Substitutions in a minibinder against a cupin domain-containing protein

The target is a cupin domain-containing protein from Synergistota.

Target sequence: MEQGIVVKNTAELEHSTVGDLCSLAEVLHPKNEKLPFCGFSLSHAEILPHGCTIPHRMMKSSEVYWVIEGSGTLFINGTPVALKKGIAVMVPPSAEQYAVNDSDKILEFLCIVSPPWDKSDEEII

Starting binder sequence: NEEEEMTEEEAEEVIKQMRSLAKLIKKHKKEIKENPGENSELHKKAIKVLKRQFMRLLKKLIAYFQ

The two are predicted to dock like this:
Amino acid sequence: MEQGIVVKNTAELEHSTVGDLCSLAEVLHPKNEKLPFCGFSLSHAEILPHGCTIPHRMMKSSEVYWVIEGSGTLFINGTPVALKKGIAVMVPPSAEQYAVNDSDKILEFLCIVSPPWDKSDEEII
Amino acid sequence: NEEEEMTEEEAEEVIKQMRSLAKLIKKHKKEIKENPGENSELHKKAIKVLKRQFMRLLKKLIAYFQ
Repeated sequence: MEQGIVVKNTAELEHSTVGDLCSLAEVLHPKNEKLPFCGFSLSHAEILPHGCTIPHRMMKSSEVYWVIEGSGTLFINGTPVALKKGIAVMVPPSAEQYAVNDSDKILEFLCIVSPPWDKSDEEII
Repeated sequence: NEEEEMTEEEAEEVIKQMRSLAKLIKKHKKEIKENPGENSELHKKAIKVLKRQFMRLLKKLIAYFQ
């Protein structure tokens, strides 16, 4: 019986630039790991000082931001939500969203997207 | 080169992103003007970051056309 155990070390993952000062690595995605029981994808993101993510919306998926380190602001349909270590924020489908790092330290967070992230679901605003 | 072909497509995406940033900056400025108070500083900080991003994208675009 196969258990579907997957272990990932983010320090070993390749991060891709998302915008000029933001990077992201996909940690877990059921398509890559063949996990049919997994209803979400997990990514690791970093925003360098004074950077921001690209404004976007996920048309069908919800997205959770879970802050590991640093501080910033997540704007959801224009409403600011303060980010700091330990804060988790649920963003509903179709909401415009982007995160801003106005500090001199890296803002590090995880993103959980359910259903799993799909490029066809993402709309750049 | 394949990267140069993708660079043209990337340039079009950069222009789209810059347009989006400009609209967002205008929205933050409008919010500050219409609802001065507790959130104004957050909007001002966002504007500063968005303007820096806009300028970084503009530099990329200038380099592409040189």

Every complex described here is a predicted structure, and every effect on binding is computed from its interface rather than measured.

Round 1. The starting binder is the first template, the design to beat. Its Q17, on helix 1, has no steady target contact, while V49, on helix 2, nestles against target H50, G51, C52, V100 and D102. What do Q17I and V49M do together?

Prediction: Computed affinity decreases, and the template stays. The variant cannot be placed confidently on the target, so its contacts are unknown. Methionine may be too long for the space valine fills, though this round cannot separate the two substitutions.

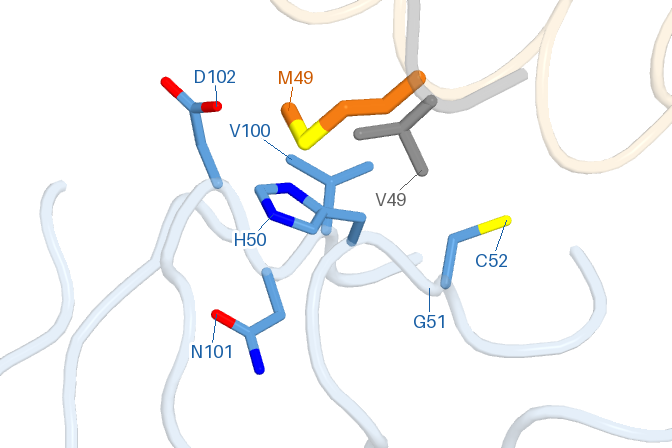
V49M beside target H50, G51, C52, V100 and D102, with the old side chain gray, the new one orange and target residues blue. Here and below, any dashes link polar atoms that lie close in one sampled model; some don't hold up in repeat predictions, and the text doesn't count them.

Round 2. Binder V49 sits in that same niche, and R56 forms a salt bridge with target D20. How does V49Y with R56V fare?

Prediction: The calculation disfavors the pair and finds no reliable binding position. A tyrosine ring could crowd the niche, and valine cannot replace arginine's charge, so either may contribute.

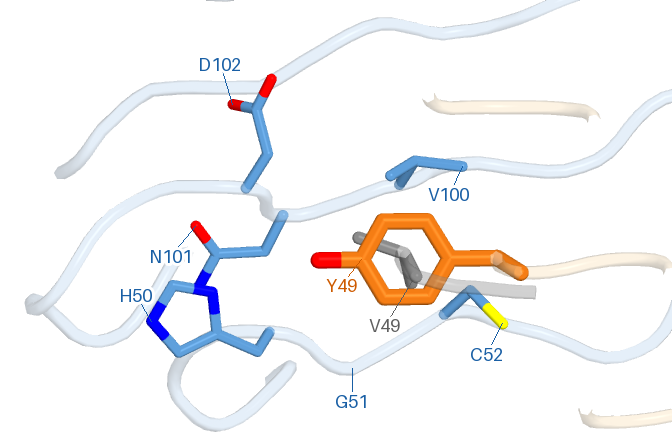
V49Y with target H50, G51, C52, V100 and D102.

Round 3. Binder A46 rests on target F75. What if A46N accompanies R56V, which again removes a partner of target D20?

Prediction: Modelled affinity falls, and the binder's placement is uncertain. Besides the loss of the charge pair, a larger, polar amide may be a poor neighbour for the phenylalanine ring.

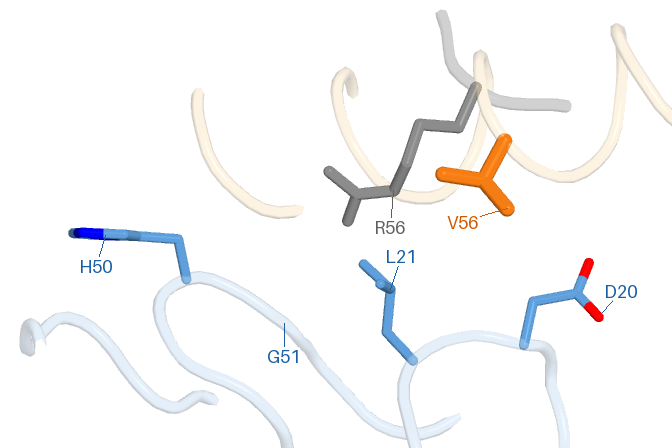
R56V with target D20, L21, H50 and G51.

Round 4. Binder L42 touches target P80, one helical turn from where A46 meets target F75. What follows from L42W and A46R?

Prediction: The pair is predicted to be severely damaging, and no trustworthy complex emerges. Both side chains grow, and one brings charge to a nonpolar patch, which probably keeps helix 2 from lying close.

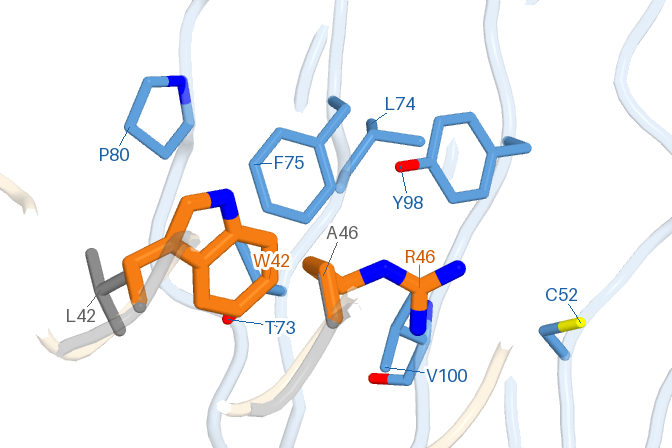
L42W and A46R, laid onto the template's pose, with target T73, F75, P80, Y98 and V100.

Round 5. Binder V49 fills the niche by target G51 and V100, whereas L57 has no regular partner. What is the effect of V49L with L57E?

Prediction: Predicted affinity decreases, leaving the starting binder as the template. There is no dependable structure to inspect. All three larger replacements for V49 have come in disfavored pairs, suggesting a tight space, but the glutamate might also be repelled by target D20.

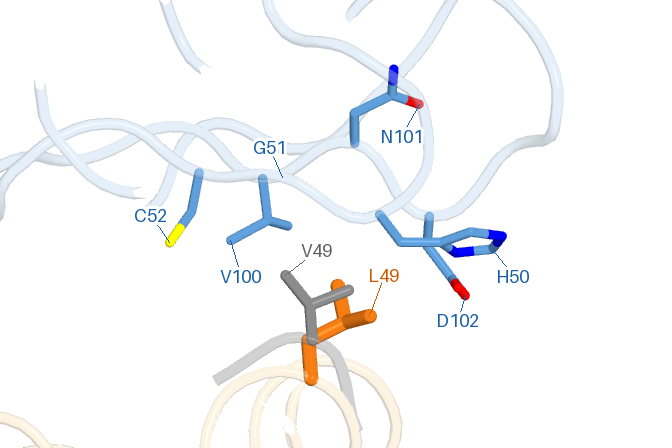
V49L with target H50, G51, C52, V100 and D102.

Round 6. On helix 1, S20 hydrogen-bonds to the backbone of target I125; on helix 2, K48 makes no lasting contact. How do S20I and K48R compare with the template?

Prediction: The calculation favors them, and both enter the template. I20 packs against target P55 and I125, while R48 only grazes target D102. Elsewhere, binder A46 gains target V100 and binder L50 loses target Y98. The added nonpolar packing is a plausible cause, although neither substitution is tested alone.

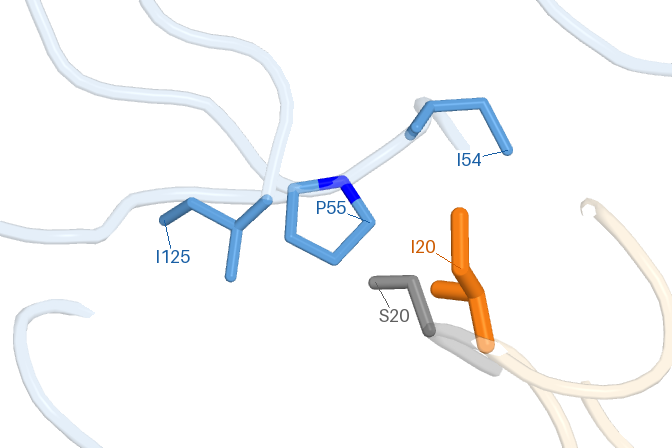
S20I with target I54, P55 and I125.

Round 7. Binder Q53 lies against target D20, the aspartate that pairs with binder R56. What happens with Q53K and R56K?

Prediction: Expected affinity is about the same, and the template is kept. K56 has no steady contact, but K53 now forms a salt bridge with target D20. The charge pair moves one turn along the helix, which may offset the loss.

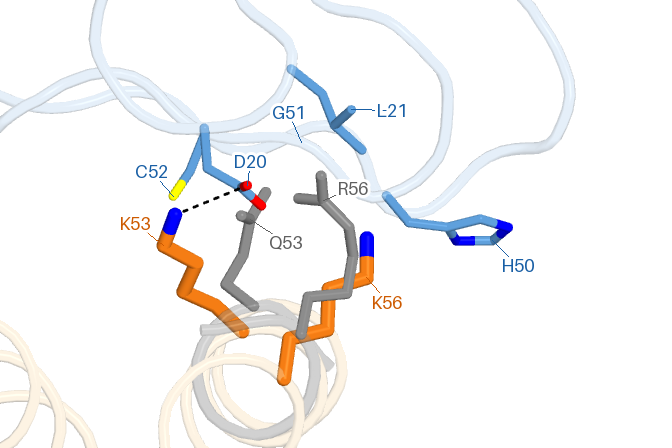
Q53K and R56K with target D20, L21, H50, G51 and C52.

Round 8. Starting again from binder Q53 and R56, both touching target D20, what do Q53M and R56E bring?

Prediction: The calculation strongly disfavors this variant and cannot settle on how it docks. Neither position now offers target D20 a positive charge, and the glutamate probably repels it. The methionine's share is unknown.

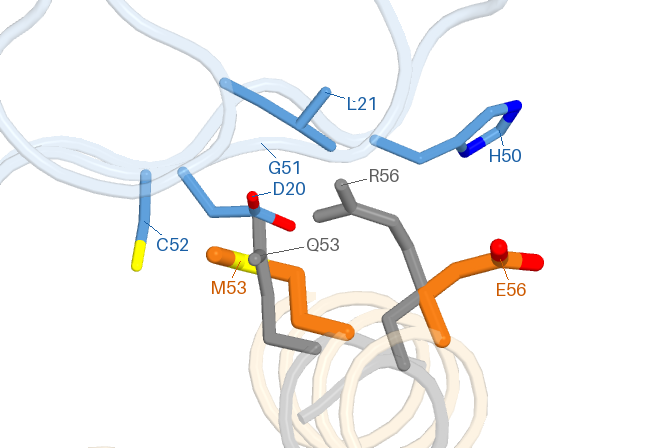
Q53M and R56E with target D20, L21, H50, G51 and C52.

Round 9. Binder L42 leans on target P80. Does L42T alone make a difference?

Prediction: It is predicted to be tolerated, with no clear gain, so leucine stays. T42 touches target T73, F75 and P80, but binder A46 loses target V100 and binder Q53 loses target D20. The local gains and more distant losses may cancel.

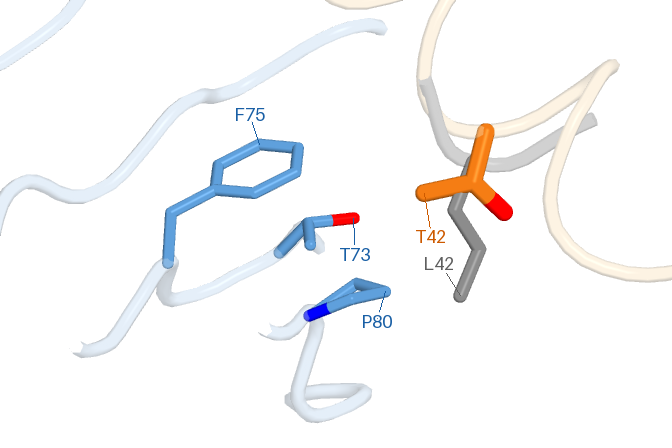
L42T with target T73, F75 and P80.

Round 10. Binder Q17 still has no steady partner on the target. What does Q17I do by itself?

Prediction: Predicted affinity increases, and I17 is carried forward. It packs against target I54, a natural match of branched nonpolar side chains. On helix 2, Q53 shifts from target D20 to target L21 and G51, and R56 adds a hydrogen bond to the backbone of target D20. In hindsight, V49M is the likelier liability in round 1, although the template differs.

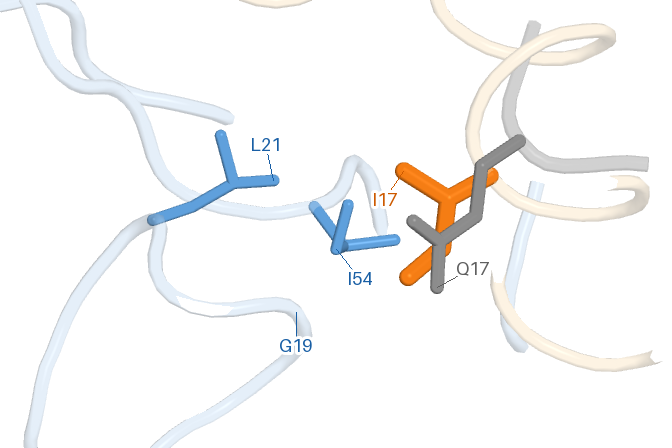
Q17I with target G19, L21 and I54.

Round 11. Binder L24 covers target P55 and Y98, and K45 both packs and forms a salt bridge with target D102. How do L24G and K45A fare?

Prediction: They are predicted to be damaging and are dropped. G24 no longer reaches the target. A45 still touches target D102, and binder R48 takes over the salt bridge. Among other shifts, binder Q53 loses target L21 and H50. With the charge pair replaced, the missing leucine seems the greater cost, and glycine may also loosen helix 1.

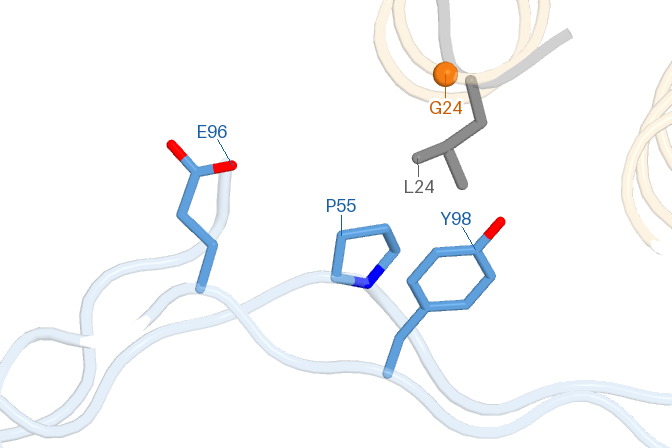
L24G with target P55, E96 and Y98.

Round 12. Binder I20 now rests on target P55, and K27 pairs with target E96. What comes of I20R with K27N?

Prediction: Computed affinity hardly moves, and the template stands. R20 keeps the contact with target P55 and hydrogen-bonds to the backbone of target I125, while N27 loses the salt bridge. Arginine's long nonpolar stem may stand in for isoleucine, with its new bond perhaps compensating for the lost charge pair.

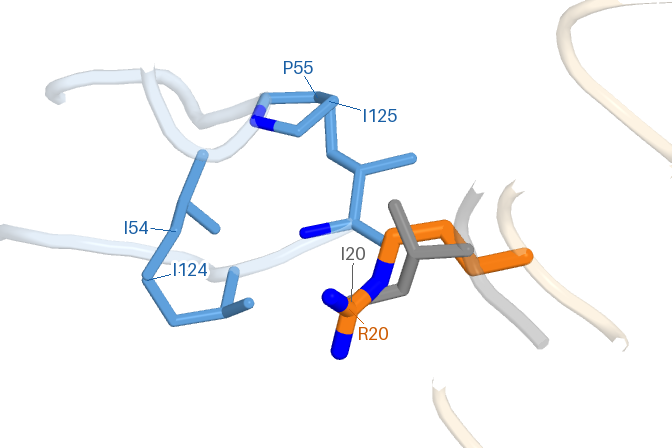
I20R with target I54, P55, I124 and I125.

Round 13. Binder L24 lies on target P55 and Y98. Nearby, binder H28 packs against target F75 and Y98 and hydrogen-bonds to the latter. What do L24Y and H28F do?

Prediction: Predicted affinity decreases sharply, with no credible docked arrangement. Phenylalanine cannot make histidine's hydrogen bond, and tyrosine may overfill leucine's place. An aromatic patch on a target does not necessarily welcome larger rings.

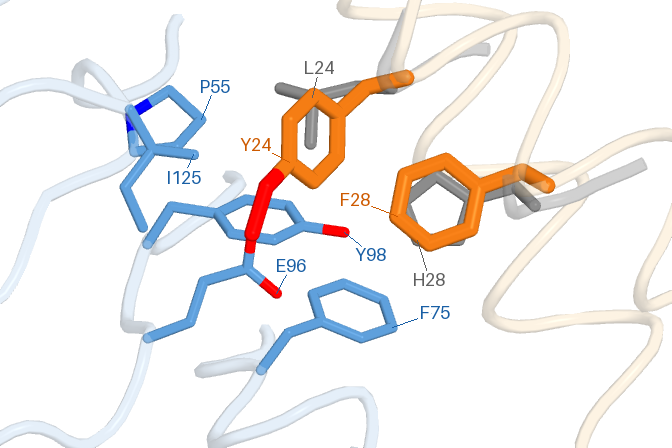
L24Y and H28F with target P55, F75, E96 and Y98.

Round 14. Binder K45 has its salt bridge with target D102, and L57 remains without a steady contact. What is the result of K45G with L57F?

Prediction: The pair is predicted to be advantageous and joins the template. F57 packs against target G19 and L21. G45 scarcely reaches target D102, but binder R48 picks up the salt bridge. The ring probably helps by covering surface that leucine missed, while R48 cushions the loss of lysine, though the effects are not separated here.

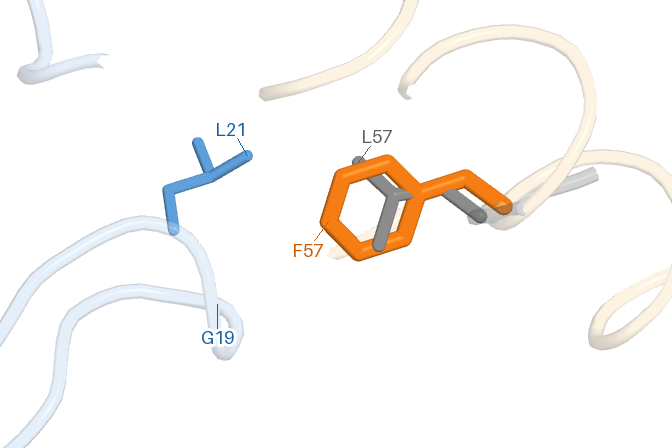
L57F with target G19 and L21.

Round 15. The binder's own L21, in helix 1, only brushes target C52, and its L42 touches target P80. How does L21P with L42I compare?

Prediction: It is disfavored by the calculation and set aside. P21 makes no steady contact, while I42 touches target T73, F75 and P80, as the tolerated threonine did. Binder H28, H43 and Q53 lose packing against target Y98, F75 and L21, respectively. Proline is the likelier cause, since it interrupts a helix's backbone hydrogen bonds.

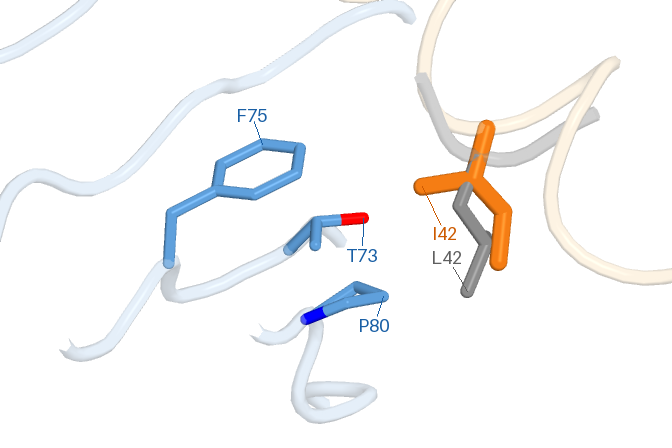
L42I with target T73, F75 and P80.

Round 16. Binder I17 meets target I54, and R52 lies against target H50. What changes with I17L and R52Y?

Prediction: The calculation shows no real preference, so neither is adopted. L17 and Y52 keep the same target partners. Leucine is much like isoleucine, and both arginine and tyrosine offer histidine a flat surface, which may explain the tie.

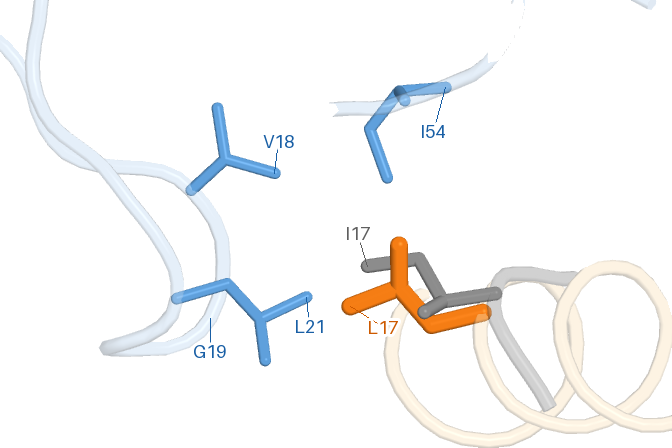
I17L with target V18, G19, L21 and I54.

Round 17. Binder K23, on helix 1, has no consistent target contact. What does K23R do?

Prediction: Modelled affinity is essentially unchanged, and lysine is retained. R23 packs against target I125 and hydrogen-bonds to its backbone. The contacts do not explain why this brings no gain.

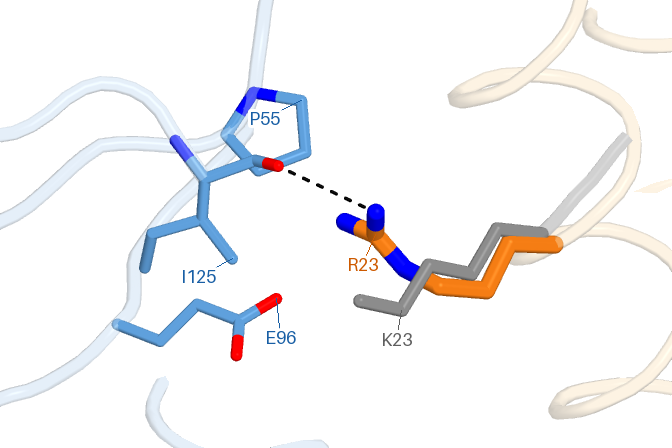
K23R with target P55, E96 and I125.

Round 18. Binder G45 has only a glancing contact with target D102, while A46 fits against target F75 and V100. What about G45N with A46V?

Prediction: Predicted affinity decreases, and the template holds. N45 packs against target D102 and V46 keeps alanine's partners. Some contacts appear elsewhere, but binder H28, N39 and H43 lose packing against target Y98, P80 and F75, respectively. Valine may prop the surfaces apart, which fits the asparagine and arginine results at 46, though none of these is tested alone.

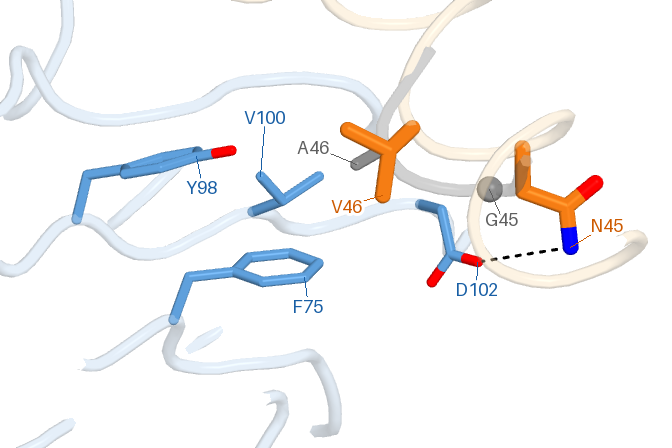
A46V and G45N with target F75, Y98, V100 and D102.

Round 19. With binder G45 skimming target D102 and R52 resting on target H50, what do G45K and R52Y do?

Prediction: Both are predicted to be tolerated, and the template is unchanged. K45 packs against target D102 and Y52 against target H50, while binder R48 loses its salt bridge and A46 loses target V100. Since restoring lysine appears to matter little, F57 is the more probable source of the gain in round 14.

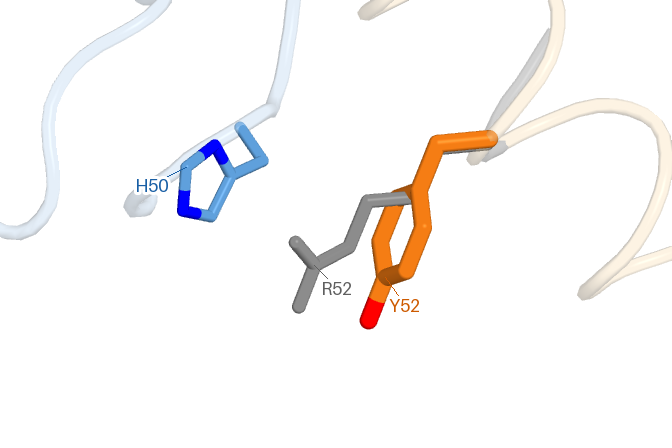
R52Y with target H50.

The best design overall is the template from round 14, carrying Q17I, S20I, K45G, K48R and L57F. The calculation strongly favors it over the starting binder, and its interface is modelled with confidence.

Final binder sequence: NEEEEMTEEEAEEVIKIMRILAKLIKKHKKEIKENPGENSELHKGAIRVLKRQFMRFLKKLIAYFQ

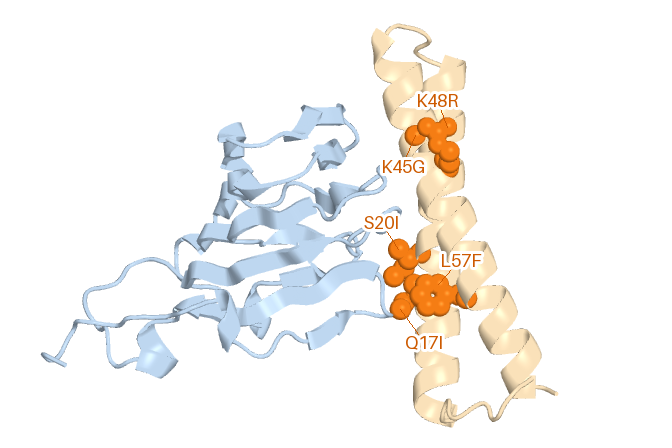
The final complex, with the target pale blue, the binder pale orange and the side chains that differ from the start as orange spheres.

On binder helix 1, the predictions favor a nonpolar stripe: isoleucine or leucine at 17 against target I54, isoleucine at 20 against target P55, and leucine at 24 across target P55 and Y98. Binder H28 adds packing on target F75 and a hydrogen bond to target Y98. Binder K27 pairs with target E96, although losing it is tolerated alongside arginine at 20.

On helix 2, they favor small side chains at the centre, with alanine at 46 against target F75 and V100, and valine at 49 by target H50, G51 and V100. Leucine or threonine at 42 suits target P80, arginine or tyrosine at 52 suits target H50, and phenylalanine at 57 covers target G19 and L21. The favored designs also keep positive charge beside the target's aspartates, from binder 45 or 48 for D102, and from binder R56, joined in the final design by K60, for D20.

The calculations argue against enlarging binder positions 46 or 49, putting glycine or tyrosine at 24, replacing H28 with phenylalanine, placing proline in helix 1, and removing positive charge or adding glutamate near target D20. Each of these cautions comes from paired substitutions, so the blame on any single residue remains an inference.